The target is a flavodoxin family protein.

Target sequence: MDAVIVYESSFGNTATIARAIGDGIARHMPVRVVSVDDPAAVRGQDPDTLVVVGGPTHAFSMSRPQTRDDAEKRGAPHEGTGIREWIGTLPADGGGRYATFDTRINGVRHLPGSAARAAERALRRRGLRTVGSAESFYVADTEGPLLPDEEARARAWGEHLAEAVEEMRGR

Starting minibinder sequence: MKKKFDKETAKEFVDQIMSGKNTAEYFKKNPDLILAFIEYVLENGKDILKELVPDDEDFLEDLEDFLDDYEEN

Predicted starting complex, target first:
């Protein structure tokens, strides 16, 4: 059993969370952490793979070309695609067990709107299996920083996901 | 805070969000508009979203998911 984390990041905070999740998973199985723009993010779906997908919340959902363009004007790298487009490339009813995460501004955590939940719904609409629940990690403002303890929480979440899929398979 | 949305105001809200410009700042300055939009859509039925969001299936799905998240919580 192995894992892959596919992430999109505008200002680096989501990448930091992706790597922390990977650290937690690595205690249980081999894991790769790749950007959504990396050709290695394309996969044939192995039914035993844990697939973790994450991105920043833009407005209330996964990024769109318009919101990525706006982030670029604020200093983010140019991004042609995001996790929305990547999910759209996955085979229907493909293998794998999927988990989703996002980064969100803490000041709006009481409102609806989560890229992780949007990604979870998109994966389920494609017939893909999810594990656990969509998880959010919080930043102080649009460009960060991450709130204290979010990296530790991400590591713990990754370990939890790995344990969950091992229990599903090992039993 | 005691916002009353009509169709014109709801369309303006949708257009602002669809533009993708300054969205985080817009929500921070106008936290009550999000809830007012939700209330407007729920009062008029979710089918009104199709009138507000022209030719953007992804954005329409985003709004539908957003409302489902609100109703689940």

Every structure and binding outcome here comes from prediction rather than measurement.

## Variant 1

The predicted consequence of binder substitutions F27H, D58L and E61D is weaker binding than the baseline, the best design so far and initially the starting sequence. H27 keeps the phenylalanine's contact with target F60 but loses target A59, while the shorter D61 gives up a salt bridge to target R125. L58 still rests against target R84. Either loss could contribute, and the baseline stands.

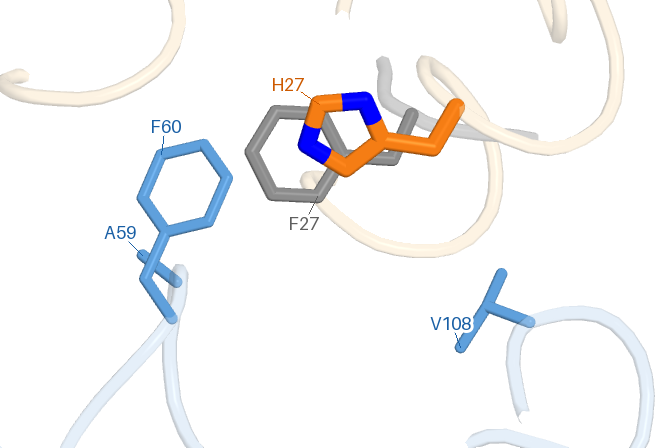
F27H beside target A59, F60 and V108, with the old side chain gray, the new one orange and target residues blue. Each close-up shows one of several predicted models, with close polar atoms joined by dashes; only those that persist from model to model count as bonds in the text.

## Variant 2

Relative to the baseline, E61Y and D62P are predicted to strongly disfavor complex formation. Binder E61 pairs with target R125, and binder D62 bonds to target S61 and R84. The variant cannot be placed reliably, but it removes both charges, and proline probably disturbs helix 5.

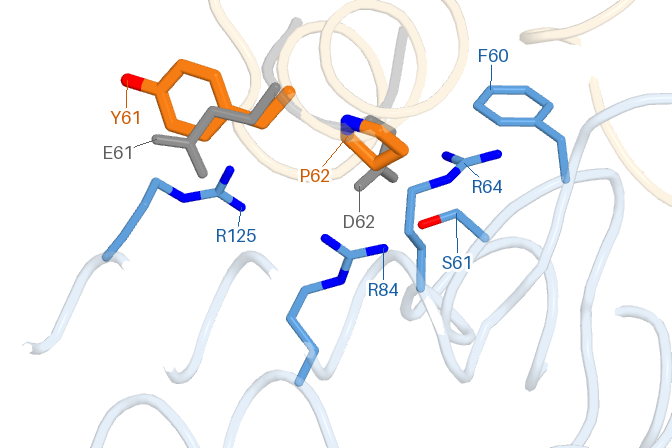
D62P and E61Y, overlaid on the earlier pose, near target S61, R84 and R125.

## Variant 3

With M18Y and D65A, the binder's modelled hold is about unchanged. Y18 preserves the backbone hydrogen bond to target R64 and adds a bond to target Q66. A65 loses the salt bridge to target R125, and binder E72 loses its bridge to target R121. Gains and losses may cancel, and neither substitution is kept.

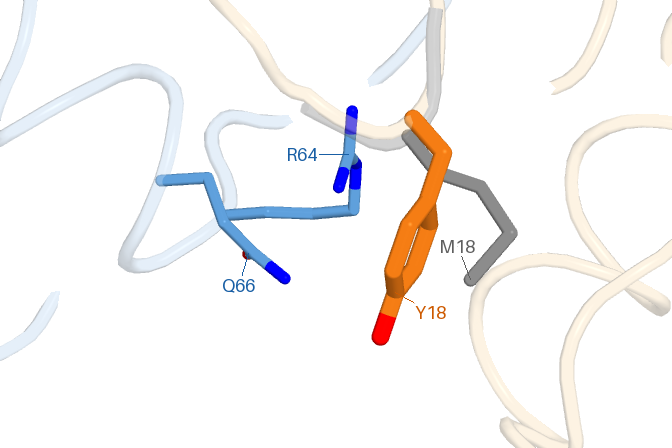
M18Y beside target R64 and Q66.

## Variant 4

The A24T variant is predicted to engage the target more strongly than the baseline. In helix 2, alanine only grazes target I105 and T142, whereas threonine hydrogen-bonds to the backbone of target A59. Its small hydroxyl-bearing side chain plausibly anchors the helix to this target loop. A24T joins the baseline.

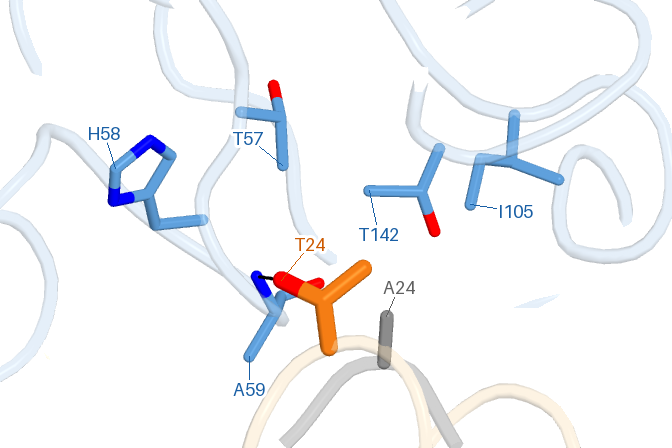
A24T among target A59, I105 and T142.

## Variant 5

For E25D and E72H, the computed result is a loss of binding. D25 trades an unfavorable proximity to target D141 for a salt bridge with target R74, but H72 gives up bridges to target R117 and R121. Losing the acid at the end of helix 5 may outweigh the gain.

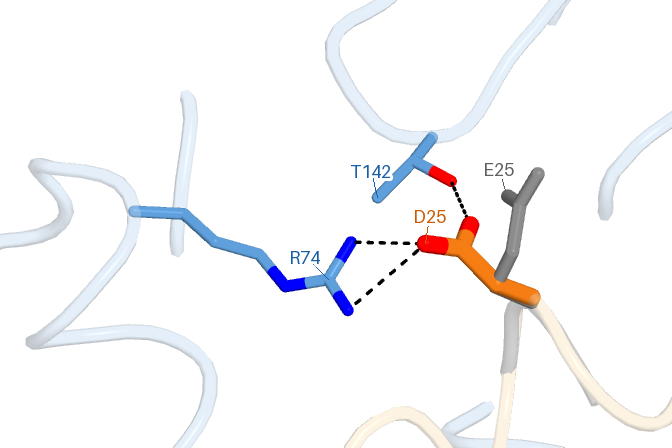
E25D near target R74 and T142.

## Variant 6

N22M and I38R appear to disfavor the modelled complex greatly, leaving no dependable pose. Methionine cannot reproduce the hydrogen bond from binder N22 to target R74, and arginine brings a long, charged side chain where binder I38 meets target P112. Either could be responsible.

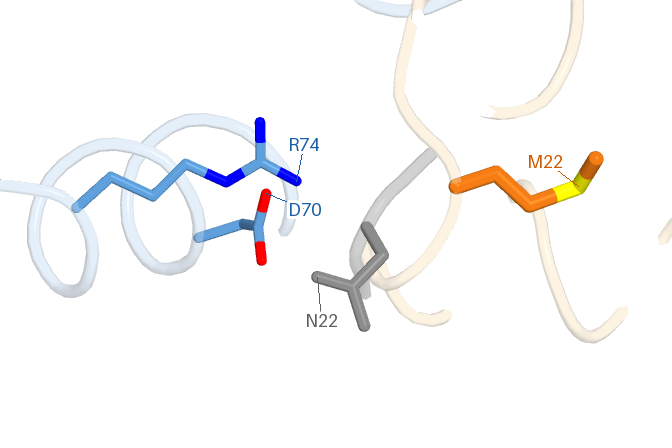
N22M with target D70 and R74.

## Variant 7

With K21F, I38N and Y70W, the predicted hold loosens. Where lysine only skims target D70, F21 lies against a broad patch including target H58, T67 and R74, and W70 adds contact with target L111. However, the pose shifts, N38 leaves target P112, and binder I17 and N22 lose their original hydrogen bonds. The added aromatic packing apparently does not compensate.

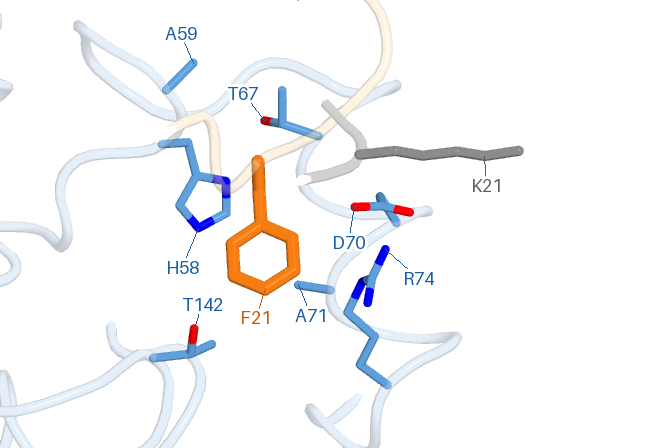
K21F near target H58, T67, D70 and R74, with the old binder overlaid on the new pose.

## Variant 8

The variant with F59Y and F66A is expected to engage less strongly than the baseline. Both phenylalanines sit against target F60. Y59 retains only target R64, and A66 scarcely reaches target F60, P112 and G113, suggesting a cost to uncovering this nonpolar surface.

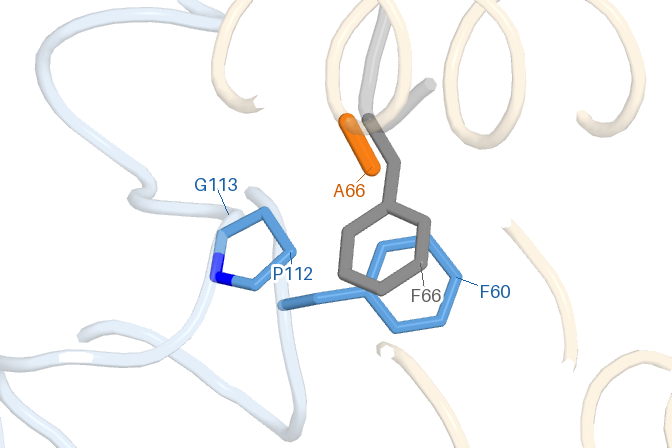
F66A beside target F60, P112 and G113.

## Variant 9

I34W, D62Q and E72R bring a large predicted loss, with no trustworthy placement. They add bulk near target L111, neutralize the partner of target R84, and put a positive charge where glutamate paired with target R117 and R121. Crowding and poorer charge matching are both plausible causes.

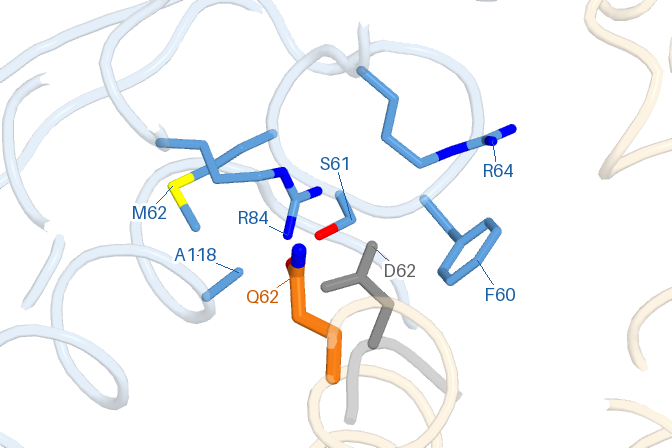
D62Q, overlaid on the earlier pose, near target F60, S61 and R84.

## Variant 10

Against the baseline, K21Y and E72F are computed to disfavor binding sharply. Y21 makes closer contact with target D70, but F72 forfeits the bridges to target R117 and R121, and binder I17 and N22 lose backbone hydrogen bonds. The acid at binder position 72 again seems useful, although it is not changed alone.

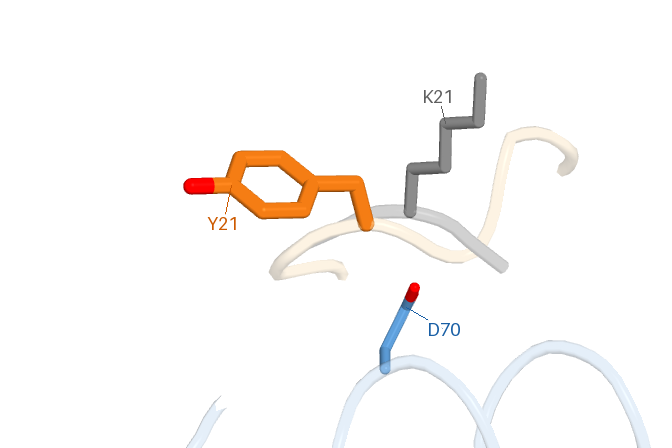
K21Y beside target D70.

## Variant 11

With T24V and E25N, the modelled grip weakens. Valine resembles threonine in shape and contacts target I105, but lacks the hydroxyl that bonds to target A59. N25 makes no lasting contact, and binder I17 and N22 lose hydrogen bonds. Together with A24T, this points to the hydroxyl as threonine's useful feature.

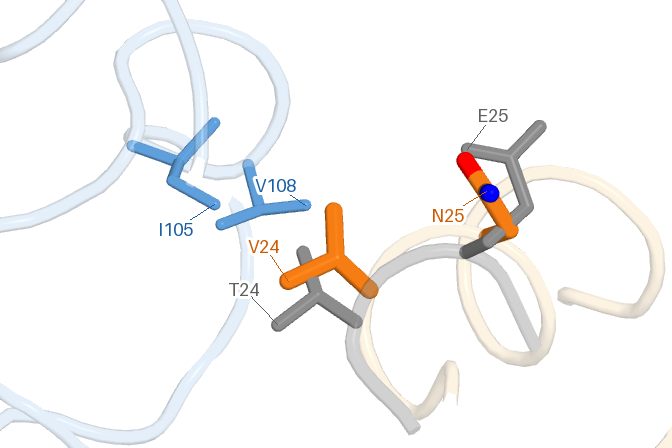
T24V and E25N near target I105 and V108, with the old binder overlaid on the new pose.

## Variant 12

The variant carrying D65Y, F66V and D69T is predicted to bind less strongly. Y65 spreads over target G113, R117, A118 and R121 and bonds to the backbone of target S114, while V66 retains target F60 and P112. Both aspartates' salt bridges disappear, however, and new packing may be a poor exchange on this arginine-rich surface.

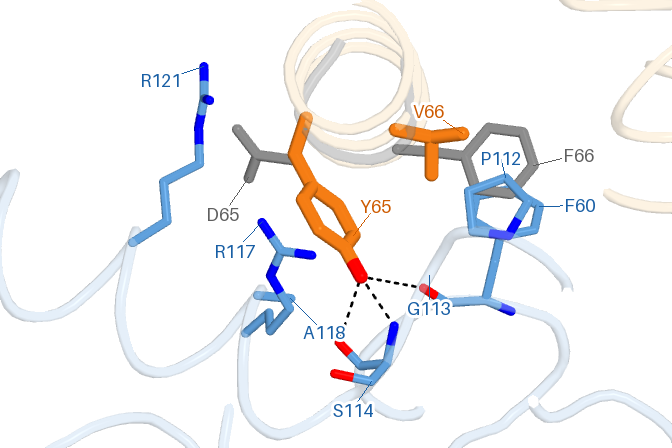
D65Y and F66V near target F60, P112, S114, R117 and R121.

## Variant 13

The computed consequence of M18G and I34V is a gain in binding. G18 keeps the bond to target R64, which uses the binder's backbone and needs no side chain. V34 settles against target L111, which isoleucine only brushes, and binder T24 gains contact with target I105. Smaller residues may allow a closer fit, and both enter the baseline.

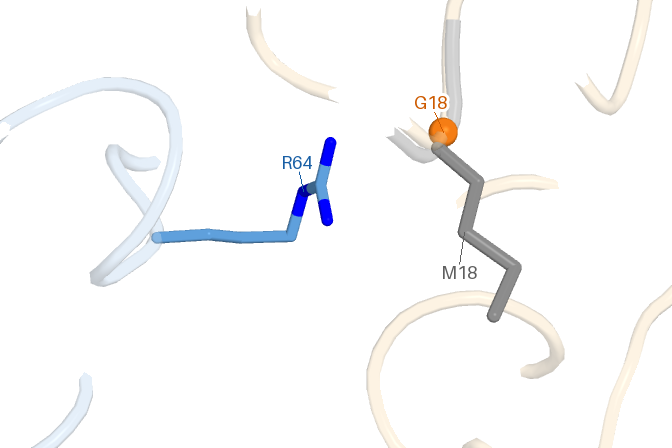
M18G beside target R64.

## Variant 14

D56E and L63V are predicted to disfavor complex formation severely, and the pose is uncertain. Binder D56 has no stable target contact, whereas binder L63 lies against target F60. A shorter valine, less suited to a helix, is the likelier cause, though the pair is not separated.

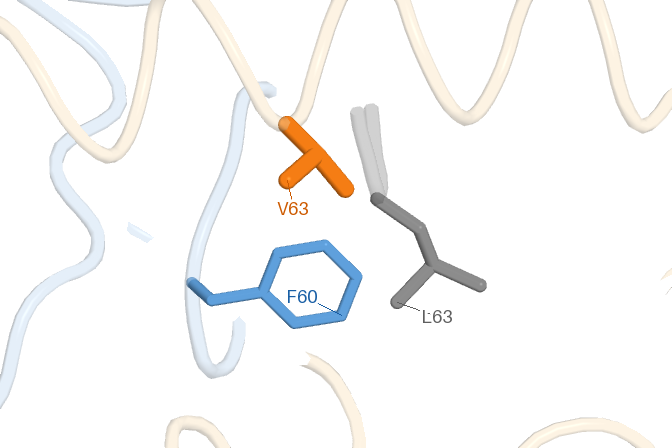
L63V, overlaid on the earlier pose, beside target F60.

## Variant 15

With I38V and D65E, the computed hold loosens greatly. V38 nearly loses target P112 and binder T24 leaves target I105. E65 keeps the bridge to target R125 but not the packing against target R121. These modest changes do not fully explain so large a loss.

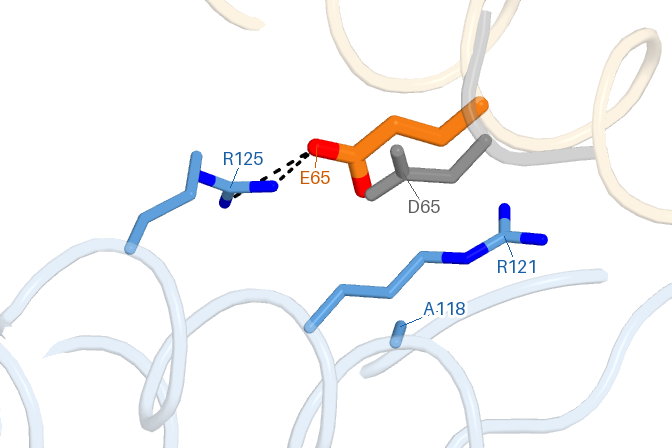
D65E near target A118, R121 and R125.

## Variant 16

The variant with P31Q and E61Q is expected to engage more strongly than the baseline. Q31 keeps proline's contact with target L111 and adds hydrogen bonds to target H110 and the backbone of target G107. Q61 stays against target R125 without a salt bridge. The new bonds from helix 3 may explain the gain, and both substitutions are carried forward.

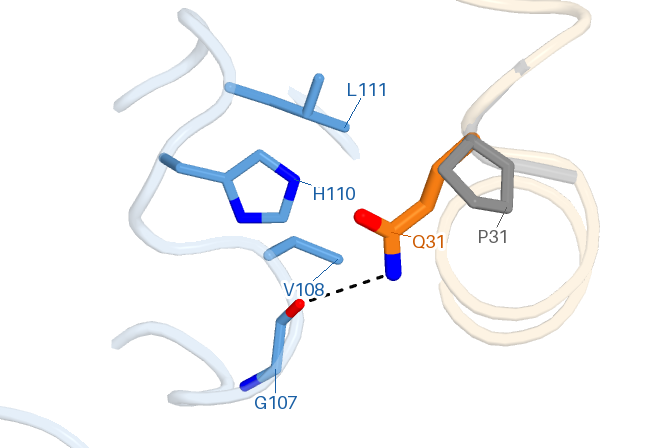
P31Q among target G107, H110 and L111.

## Variant 17

K28A, F66L and N73Q yield a predicted gain in binding. L66 preserves nonpolar contact with target F60 and P112, but A28 loses a bridge to target D141, and binder Q31 loses its bond to target H110. Binder position 73 remains without a stable partner. The contacts do not explain the improvement, and all three join the baseline.

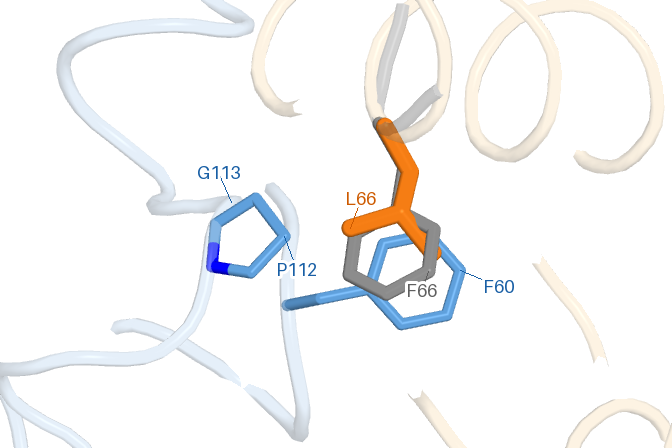
F66L beside target F60, P112 and G113.

## Variant 18

Relative to the baseline, N22Y and D69W strongly disfavor the modelled complex. Y22 loses hydrogen bonds to target D70 and R74. W69 lies along target P112 to S114 but sacrifices bridges to target R117 and R121. Aromatic bulk again seems a poor replacement for specific polar pairing.

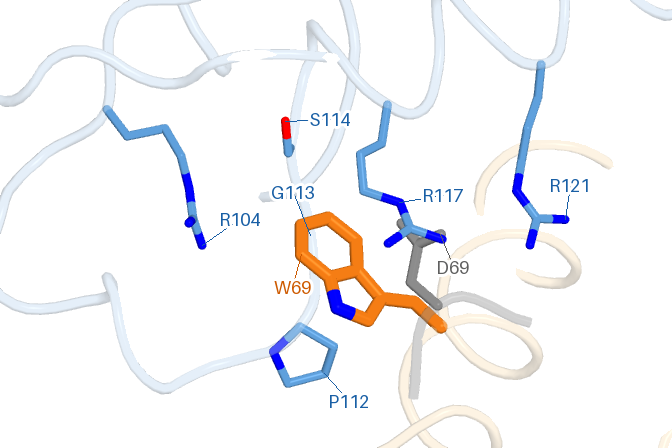
D69W near target P112, G113, S114, R117 and R121.

## What the predictions favor

The best design is variant 17, which carries M18G, A24T, K28A, P31Q, I34V, E61Q, F66L and N73Q. It is predicted to bind far better than the start, with a confidently modelled interface.

Final sequence: MKKKFDKETAKEFVDQIGSGKNTTEYFAKNQDLVLAFIEYVLENGKDILKELVPDDEDFLQDLEDLLDDYEEQ

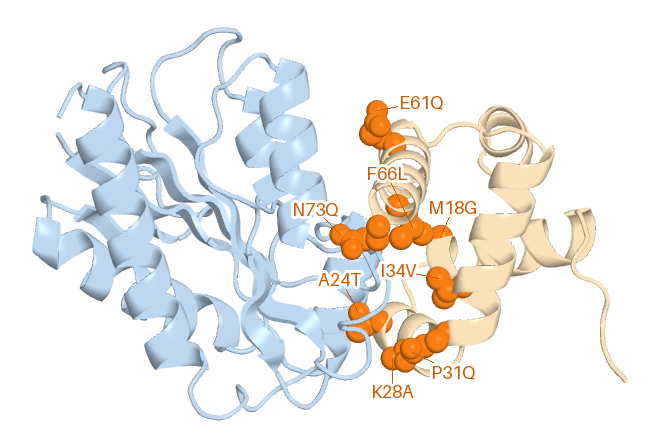
The final complex, with the target pale blue, the binder pale orange and side chains that differ from the start as orange spheres.

The predictions favor a nonpolar enclosure for target F60, built from binder I17, F27, F59, L63 and L66, with binder L35 and Y70 covering target L111 and P112. Beside it they favor acids: binder D62 for target R84, and binder D65, D69 and E72 for the helix bearing target R117, R121 and R125. Binder position 61 can be a neutral glutamine.

The target's loops appear to reward well-placed hydrogen bonds: from the binder backbone at 17 and 18 to target R64, from binder N22 to target D70 and R74, and from binder T24 and Q31 to the backbones of target A59 and G107. Only threonine at 24 is supported by an isolated substitution, so the other preferences remain inferences.

The models argue against trading binder N22, D69 or E72 for aromatics, placing proline in helix 5, shortening binder I38 or L63, or reducing binder position 66 to alanine. Additional contact seems of little use when it costs the existing polar pairings or the cover over target F60.